Side-chain changes in a nanobody against a Clostridium DUF2383 protein

A phenylalanine on one of the target's helices marks this site, with nanobody side chains gathered around its ring. The target is a DUF2383 domain-containing protein from Clostridium, and the binder is a 122-residue nanobody (VHH). None of these designs has been made or assayed, so every structure and binding effect is a prediction.

Target sequence: MYTIIDLIDKLISIEKNSEEGYTIVSENKELSERVRIIAKVFAKKHRRHADKYADIKRKIDLDVNIEIDFFTYDKAAKLIYEFVKLKRTNVVYSNVKDVVDTALRFQKEGLSLLLSIHGLLIKSHADIGTENYKILSDIIAEEKKHIRELEKLKNESA

Starting nanobody: QVQLQESGGGLVQAGGSLRLSCAASGNTFSINAMGWYRQAPGKEREFVASIFSNGRTNYADSVKGRFTISRDNAKNTVYLQMNSLKPEDTAVYYCAVRVPGSSVLAPGTIYWGQGTQVTVSS

Predicted structure:
Amino acid sequence: MYTIIDLIDKLISIEKNSEEGYTIVSENKELSERVRIIAKVFAKKHRRHADKYADIKRKIDLDVNIEIDFFTYDKAAKLIYEFVKLKRTNVVYSNVKDVVDTALRFQKEGLSLLLSIHGLLIKSHADIGTENYKILSDIIAEEKKHIRELEKLKNESA
Amino acid sequence: QVQLQESGGGLVQAGGSLRLSCAASGNTFSINAMGWYRQAPGKEREFVASIFSNGRTNYADSVKGRFTISRDNAKNTVYLQMNSLKPEDTAVYYCAVRVPGSSVLAPGTIYWGQGTQVTVSS
């Protein structure tokens, strides 16, 4: 059985994997202290995102956890899987600009993924209702907020 | 590795009934869900009903109460009993089965039948 909660669990996994990736960078003594500090900030931001998604998941009443047909679920899951594969080819983080630019690119690609999943669910379940829209809209809003924070950081470090 | 054959479609008057069958062959032990989708001319394929290996069923709102999905595990066959048919049920009905991916993150594989036409006249 596939639900919006199952998709949220995959998104939480993405955030936790991002946290792990930046934690590794923050602990790499071959990189400058500035690079390691910025990576630590990004790891903490991904942890905050994972916690926010976990909060959204906990607030979902079982009555609003609408089932998604298995074909639509697997189309969304394939998009998530391909995004995860693409993201994990590591970029060398030699300076602050590289770390921020890479983070911003990945977050914009992640937003594009969420928008694609949202559009897929709307098209496939036009009457599935406002609760799936609300859950996904809240997640999309959080990703847009994270992008704005990264863009501010890029402008401050440029 | 999974092949599907639908049967049972045809022409029926509104208010009538049809029973679709879909037999799965090949590597059927991995199947964890079976279901029916339909596509009317000029429309995208839409979900009708599904049944999981644990027996749980799910229906589109437009068919709830009129259609019943069931399965015969010994024959690897899924059925769709369609009662109180309406002209808007006219479509090609496709059997679909799901095989899980190799890991939690990996997507499943969906196998499709070739489809069977259902036509409901006024």
């Amino acid at each position: 059985m596939y639900t919006i909660i199952d998709l949220i669990d995959k998104l939480i996994s993405i955030e936790k994997n991002s946290e792990e990736g930046y934690t590794i960078v923050s602990e790499n003594k071959e990189l400058s202290e500035r690079v390691r500090i910025i990576a630590k900030v990004f790891a903490k931001k991904h942890r905050r995102h994972a916690d926010k998604y976990a909060d959204i998941k906990r607030k979902i009443d079982l009555d609003v956890n609408i089932e998604i047909d298995f074909f639509t679920y697997d189309k969304a899951a394939k998009l998530i899987y391909e995004f995860v594969k693409l993201k994990r080819t590591n970029v060398v983080y030699s300076n602050v600009k590289d770390v921020v630019d890479t983070a911003l690119r990945f977050q914009k690609e992640g937003l594009s993924l969420l928008l694609s999943i949202h559009g897929l669910l709307i098209k496939s379940h036009a009457d599935i209702g406002t609760e799936n829209y609300k859950i996904l809209s809240d997640i999309i809003a959080e990703e847009k907020k994270h992008i704005r924070e990264l863009e501010k950081l890029k402008n401050e470090s440029a | 590795q999974v092949q599907l054959q639908e049967s049972g479609g045809g022409l029926v008057q509104a208010g009538g009934s049809l029973r679709l069958s879909c037999a799965a062959s090949g590597n059927t032990f991995s199947i964890n869900a079976m279901g029916w989708y339909r596509q009317a001319p000029g429309k995208e394929r839409e979900f009708v009903a599904s049944i999981f290996s644990n027996g749980r069923t799910n229906y589109a709102d437009s068919v709830k109460g009129r259609f019943t999905i069931s399965r015969d595990n010994a024959k690897n066959t899924v059925y769709l009993q369609m009662n109180s048919l309406k002209p808007e049920d006219t479509a090609v009905y496709y059997c679909a089965v799901r095989v899980p991916g190799s890991s939690v993150l990996a997507p499943g594989t969906i196998y499709w039948g070739q489809g069977t036409q259902v036509t409901v006249s006024s």

Numbering runs sequentially along each chain and follows no antibody scheme. The phenylalanine is target Phe70, and in the starting model it meets binder Ala33 in CDR1, Tyr37 in the framework, Ser50 in CDR2, and Ala96, Arg98 and Ile110 in CDR3. CDR2 also covers target Met1, Tyr2 and Glu67, while CDR3 reaches target Lys10, Asp74, Lys78 and Tyr81. Each design makes one change to the current lead, the best design so far, which is initially the starting nanobody.

1. Gly35Phe puts an aromatic ring in CDR1, where the glycine only grazes target Phe70. When it is introduced into the current lead, predicted binding is weakened. The variant cannot be placed reliably on the target, so its contacts are unknown, but there is probably little room for a large side chain here.

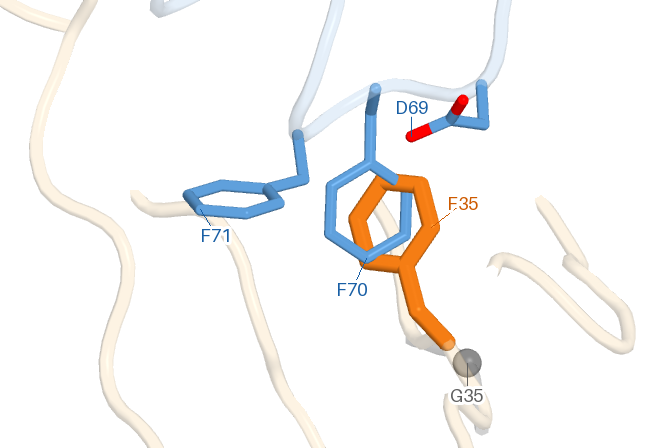
Gly35Phe is laid onto the earlier design's pose, with the old side chain in gray, the new one in orange, and target Asp69, Phe70 and Phe71 in blue. Here and below, any dashes link polar atoms that lie close in one sampled model; the text follows the consensus of the predictions, so the two can differ.

2. Ala33Met lengthens a CDR1 side chain whose methyl group rests against target Phe70. If this change is made, the predicted verdict is a severe loss of binding. No dependable binding geometry emerges. Methionine is chemically a reasonable partner for an aromatic ring, so I suspect its length is the trouble.

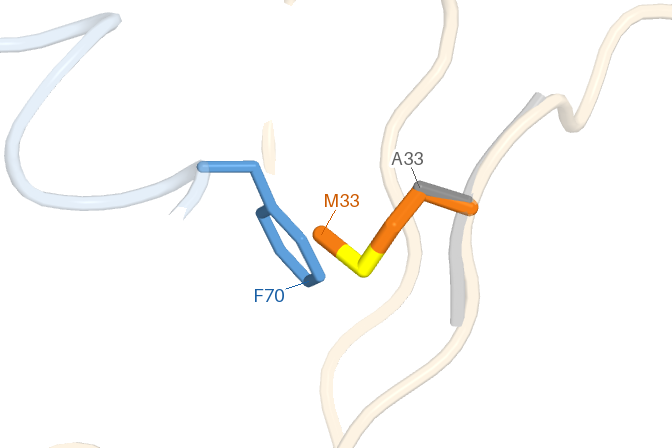
Ala33Met is superimposed on the earlier design's pose beside target Phe70.

3. Pro107Phe replaces a CDR3 proline lying against target Lys78 and Tyr81. Basically, it pushes predicted binding far downward. The model does not settle on a position for the variant. Proline is compact and restricts the backbone, and phenylalanine may sacrifice both the fit and the shape of the loop.

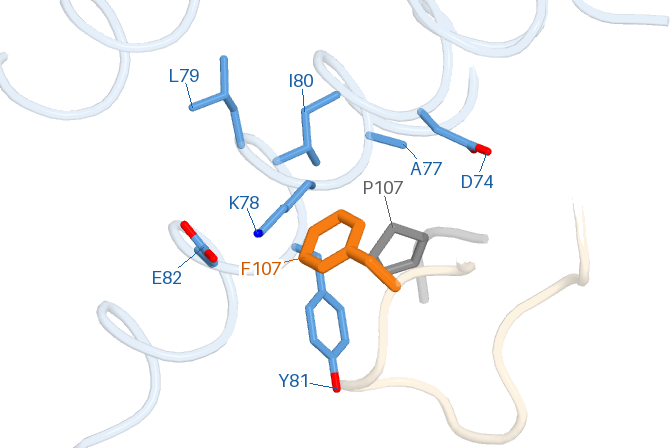
Pro107Phe is overlaid on the earlier pose, with target residues including Asp74, Ala77, Lys78 and Tyr81.

4. Phe52Tyr adds a hydroxyl to the CDR2 ring that contacts target Met1 and Tyr2. Next to the current lead, this variant is predicted to bind better, and it becomes the new lead. The ring stays against Tyr2, gives up Met1, and now touches and hydrogen-bonds to target Glu67. The gain plausibly comes from offering the carboxylate a donor while keeping the aromatic contact.

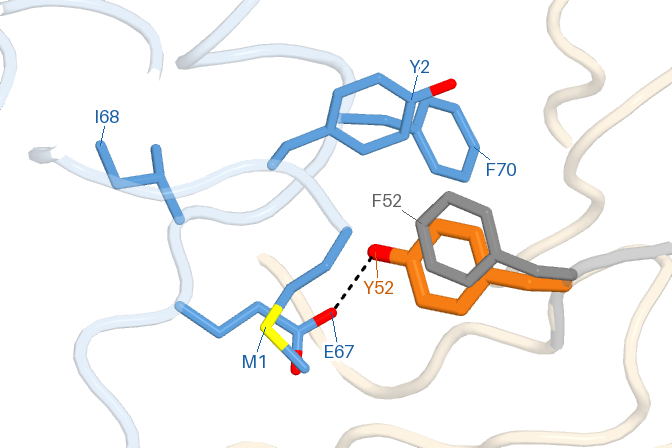
Phe52Tyr is shown with target Met1, Tyr2, Glu67, Ile68 and Phe70.

5. Tyr52Ala cuts that same residue back to a methyl group, removing the ring and hydroxyl that meet target Tyr2 and Glu67. The computed comparison with the current lead comes out far worse, so Tyr52 stays. There is no trustworthy model of the complex, but alanine presumably cannot span the gap that an aromatic ring fills.

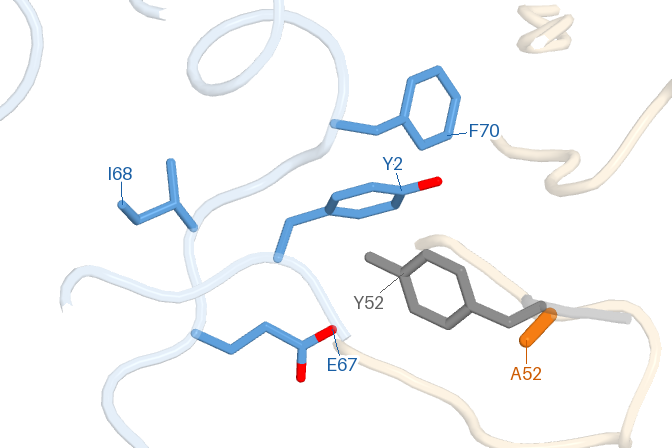
Tyr52Ala is laid onto the earlier pose near target Tyr2, Glu67, Ile68 and Phe70.

6. Pro107Lys puts a flexible, positively charged residue in place of the CDR3 proline, which in this lead touches target Ala77, Lys78 and Tyr81. When it is introduced, predicted binding is greatly weakened. The variant's placement is uncertain. Repulsion from Lys78 could contribute, but uncharged phenylalanine also fares badly, so losing the proline is the simpler explanation.

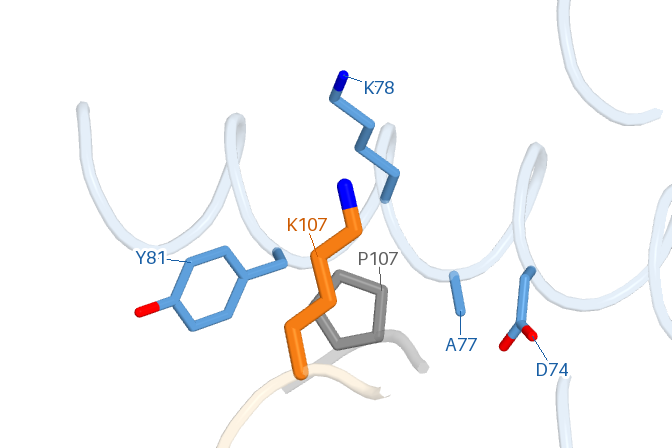
Pro107Lys is superimposed on the earlier pose with target Asp74, Ala77, Lys78 and Tyr81.

7. Gly108His gives a side chain to a CDR3 glycine whose backbone hydrogen-bonds to target Asp74. If it goes in, binding is expected to suffer badly. The histidine lies against Asp74 without that backbone bond, and neighbouring binder Pro107 loses contact with target Ala77. I infer that a side chain here disturbs the loop's close approach to the helix.

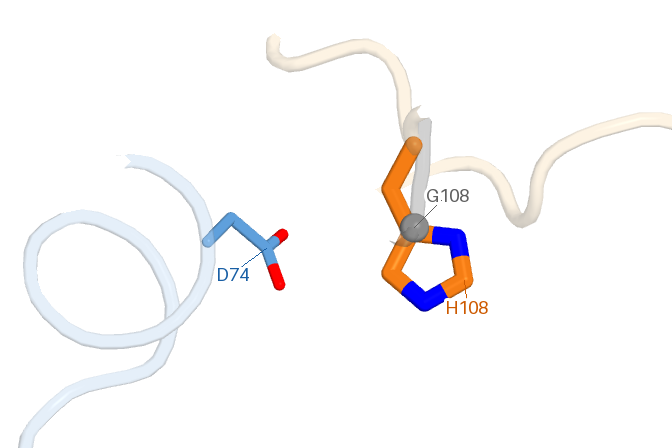
Gly108His is shown beside target Asp74.

8. Gly35Met places a long, flexible side chain at the CDR1 glycine that just brushes target Phe70. In short, it drives predicted binding sharply down. No reliable arrangement of the complex is found. Since flexible methionine and rigid phenylalanine both lose ground, the likely limit is space.

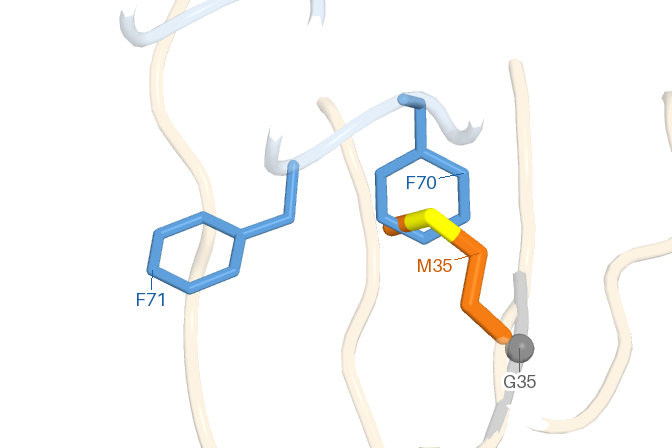
Gly35Met is overlaid on the earlier pose next to target Phe70 and Phe71.

9. Pro100Arg changes a CDR3 proline that has no persistent contact with the target. Compared with the current lead, the variant is predicted to bind better, and the change is carried forward. The arginine only skims target Tyr2. Elsewhere, binder Tyr52 regains target Met1 and binder Asn58 hydrogen-bonds to target Glu67, while binder Pro107 loses target Ala77 and Lys78 and binder Gly108 loses its bond to target Asp74. The loop may be resettling, but these mixed shifts do not clearly explain the gain.

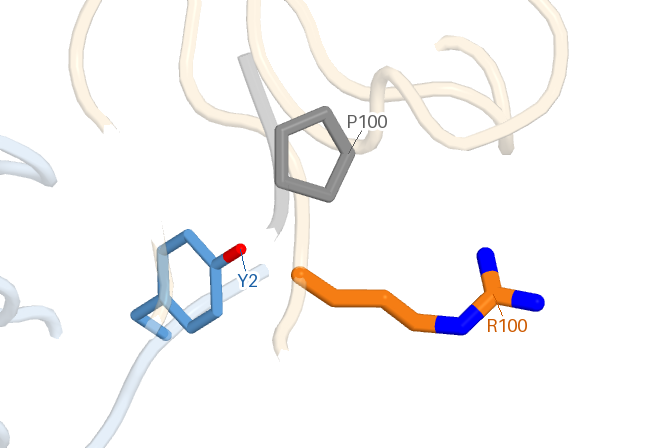
Pro100Arg is shown with target Tyr2.

10. Arg98His alters a CDR3 arginine that forms a salt bridge with target Asp74, hydrogen-bonds to Tyr2, and lies against both of them as well as Phe70 and Tyr73. With the current lead as reference, computed binding is far better, and this design takes over. Histidine keeps the same neighbours and the Tyr2 bond, and replaces the salt bridge with a hydrogen bond to Asp74. Binder Arg100 now settles against target Tyr2, and binder Pro107 recovers target Lys78. A compact polar ring probably fits this aromatic cluster more comfortably than a long arginine.

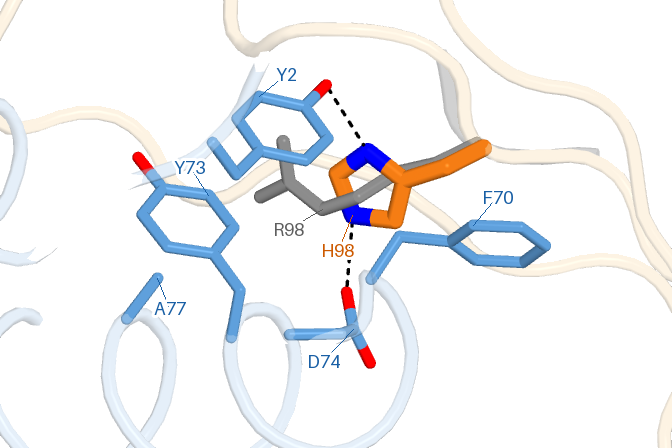
Arg98His is shown among target Tyr2, Phe70, Tyr73, Asp74 and Ala77.

11. Gly108Tyr installs a large ring at the CDR3 glycine, now in only light contact with target Asp74 and Lys78. When it enters the current lead, modelled binding is much weakened. The tyrosine's backbone hydrogen-bonds to Lys78, and binder Arg56 gains a salt bridge to target Glu67. However, binder Arg100 leaves target Tyr2 and binder Leu105 leaves target Ile14, which suggests that accommodating the ring displaces other parts of CDR3.

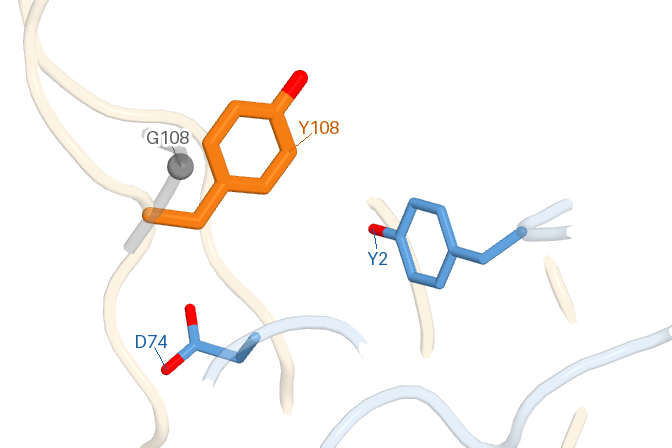
Gly108Tyr is shown with target Tyr2 and Asp74.

12. Gly108Ser puts a small polar side chain at the same glycine, close to target Asp74 and Lys78. If this change is made, the prediction is impaired binding. Serine hydrogen-bonds to Asp74, but binder Pro107 loses its contact with Lys78. The penalty is milder than with either ring, yet it suggests that the loop needs glycine's small size or backbone freedom.

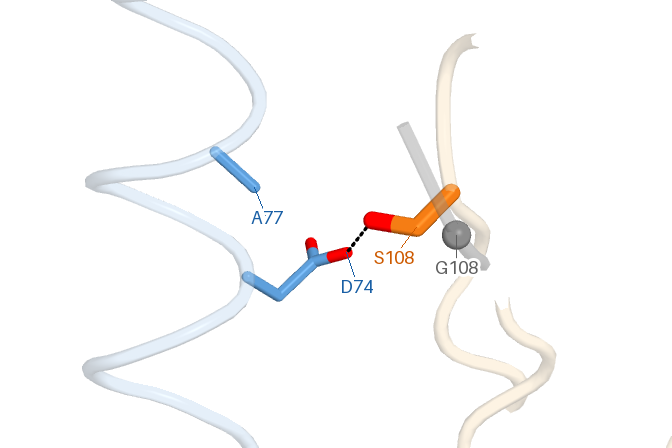
Gly108Ser is shown near target Asp74 and Ala77.

13. Ser50Arg exchanges a small CDR2 residue touching target Phe70 for a long, charged one. Put simply, it sends predicted binding steeply downward. The variant has no well-defined position on the target. Although acidic target Glu67 and Asp69 are nearby, arginine probably cannot fit beside the phenylalanine.

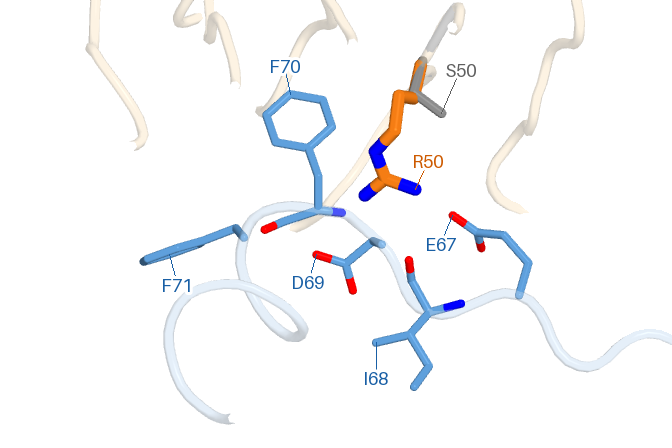
Ser50Arg is laid onto the earlier pose with target Glu67, Ile68, Asp69, Phe70 and Phe71.

14. Ala33Val adds a pair of methyl groups to the CDR1 alanine that contacts target Phe70. Next to the current lead, the variant is predicted to bind about equally well, and alanine is retained. Valine keeps Phe70 and also reaches target Tyr2, with no evident benefit. The position seems to accept a short branched side chain, though not the length of methionine.

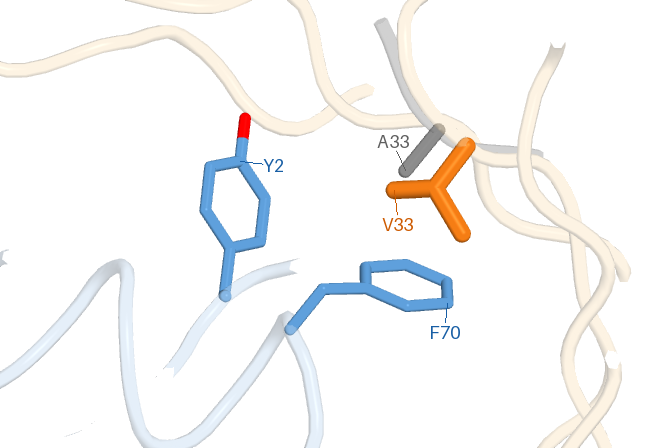
Ala33Val is shown with target Tyr2 and Phe70.

15. Leu105Ile moves the branch point of a CDR3 side chain resting on target Lys10, Ser13, Ile14 and Val84. The computed comparison shows roughly equivalent binding, so the current lead stands. Isoleucine loses Ser13 and keeps the others. This patch apparently accommodates either aliphatic shape.

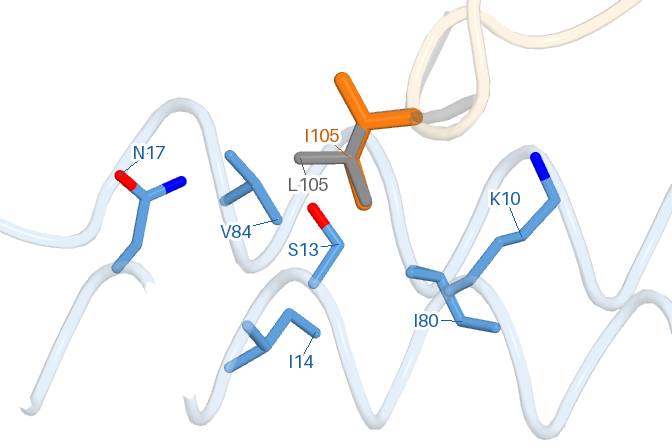
Leu105Ile is shown among target Lys10, Ser13, Ile14, Asn17, Ile80 and Val84.

16. Arg56Ile removes the charge from a CDR2 residue that leans on target Met1. When it is introduced, predicted binding is essentially unchanged, and the change is not kept. Isoleucine also contacts Met1, and binder Asn32 gains packing against target Tyr2. Nonpolar contact seems sufficient here, with little depending on the charge.

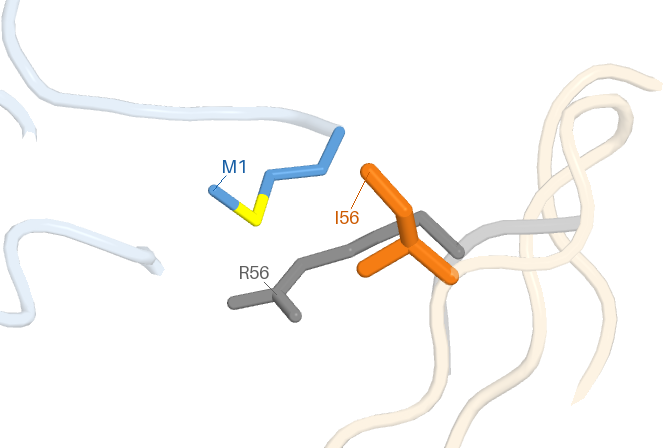
Arg56Ile is shown beside target Met1.

17. Ala96Trp puts the largest side chain at the base of CDR3, where alanine touches target Phe70. If it is introduced, the predicted verdict is severe impairment. Tryptophan contacts target Phe70 and Phe71, binder Asn32 gains packing with target Tyr2, and binder Arg56 forms a salt bridge with target Glu67. But binder Ala33 loses Phe70, and binder Tyr37 loses both its packing and its hydrogen bond with target Asp69. The indole probably wedges the centre of the interface apart.

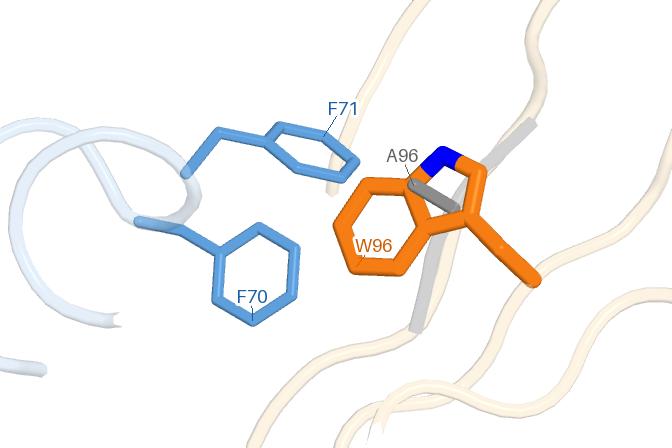
Ala96Trp is shown with target Phe70 and Phe71.

18. Pro107Thr substitutes a small branched residue for the CDR3 proline against target Lys78 and Tyr81. Basically, it moves predicted binding downward. Threonine keeps both contacts, but binder Leu105 loses target Ile14. Together with the phenylalanine and lysine results, this suggests that proline holds the loop in shape for its neighbours, and that a compact replacement only limits the damage.

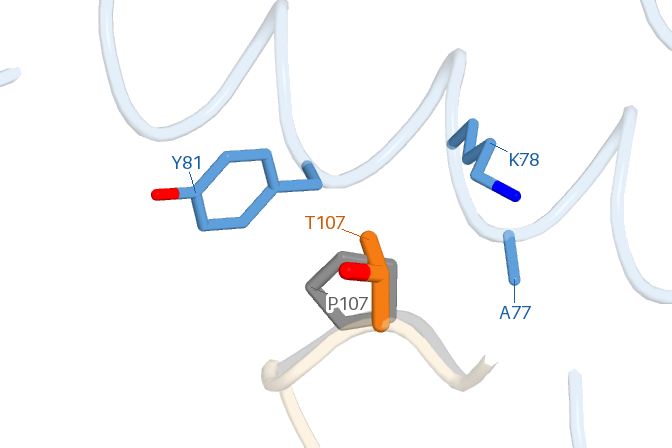
Pro107Thr is shown near target Ala77, Lys78 and Tyr81.

The best design overall is design 10, which carries Phe52Tyr+Arg98His+Pro100Arg. It is predicted to bind far better than the starting nanobody, and its interface is modelled with confidence.

Final nanobody: QVQLQESGGGLVQAGGSLRLSCAASGNTFSINAMGWYRQAPGKEREFVASIYSNGRTNYADSVKGRFTISRDNAKNTVYLQMNSLKPEDTAVYYCAVHVRGSSVLAPGTIYWGQGTQVTVSS

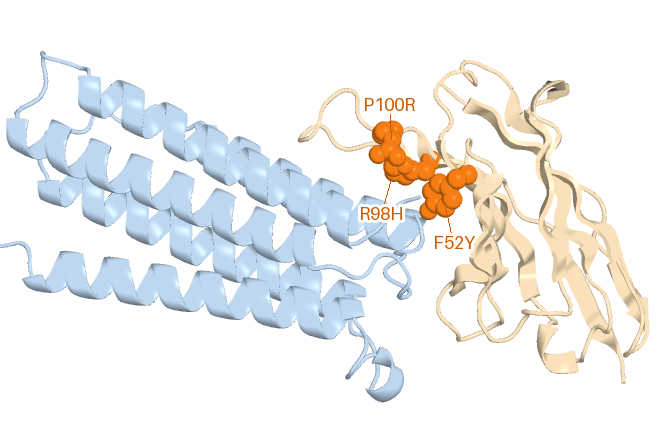
The whole final complex is shown with the target in pale blue, the binder in pale orange, and the side chains of Phe52Tyr+Arg98His+Pro100Arg as orange spheres.

The predictions favor a binder that leaves room for target Phe70. That means small residues at binder positions 33, 35, 50 and 96, with valine tolerated at 33. Around them, binder Tyr37, Phe47, Ile110 and Trp112 cover the target stretch from Asp69 to Phe71, although no design varies these four.

Near the target's N-terminus, the favored side chains combine packing with polar groups. Histidine at binder position 98 brings the largest predicted gain, linking target Tyr2 and Asp74 by hydrogen bonds. Position 52 wants an aromatic ring, preferably tyrosine, though its bond to target Glu67 is absent from the final model and may not be the whole reason. Arginine is preferred to proline at 100, where in the final model it lies against target Tyr2 and forms a salt bridge with target Asp6.

Further along CDR3, the predictions favor leucine or isoleucine at 105, proline at 107 and glycine at 108, while position 56 in CDR2 takes arginine or isoleucine about equally well. The things to avoid are long or bulky side chains around target Phe70 and replacements of the binder's Pro107 or Gly108, even ones that offer a new contact, since in these models such contacts come at the expense of others already in place.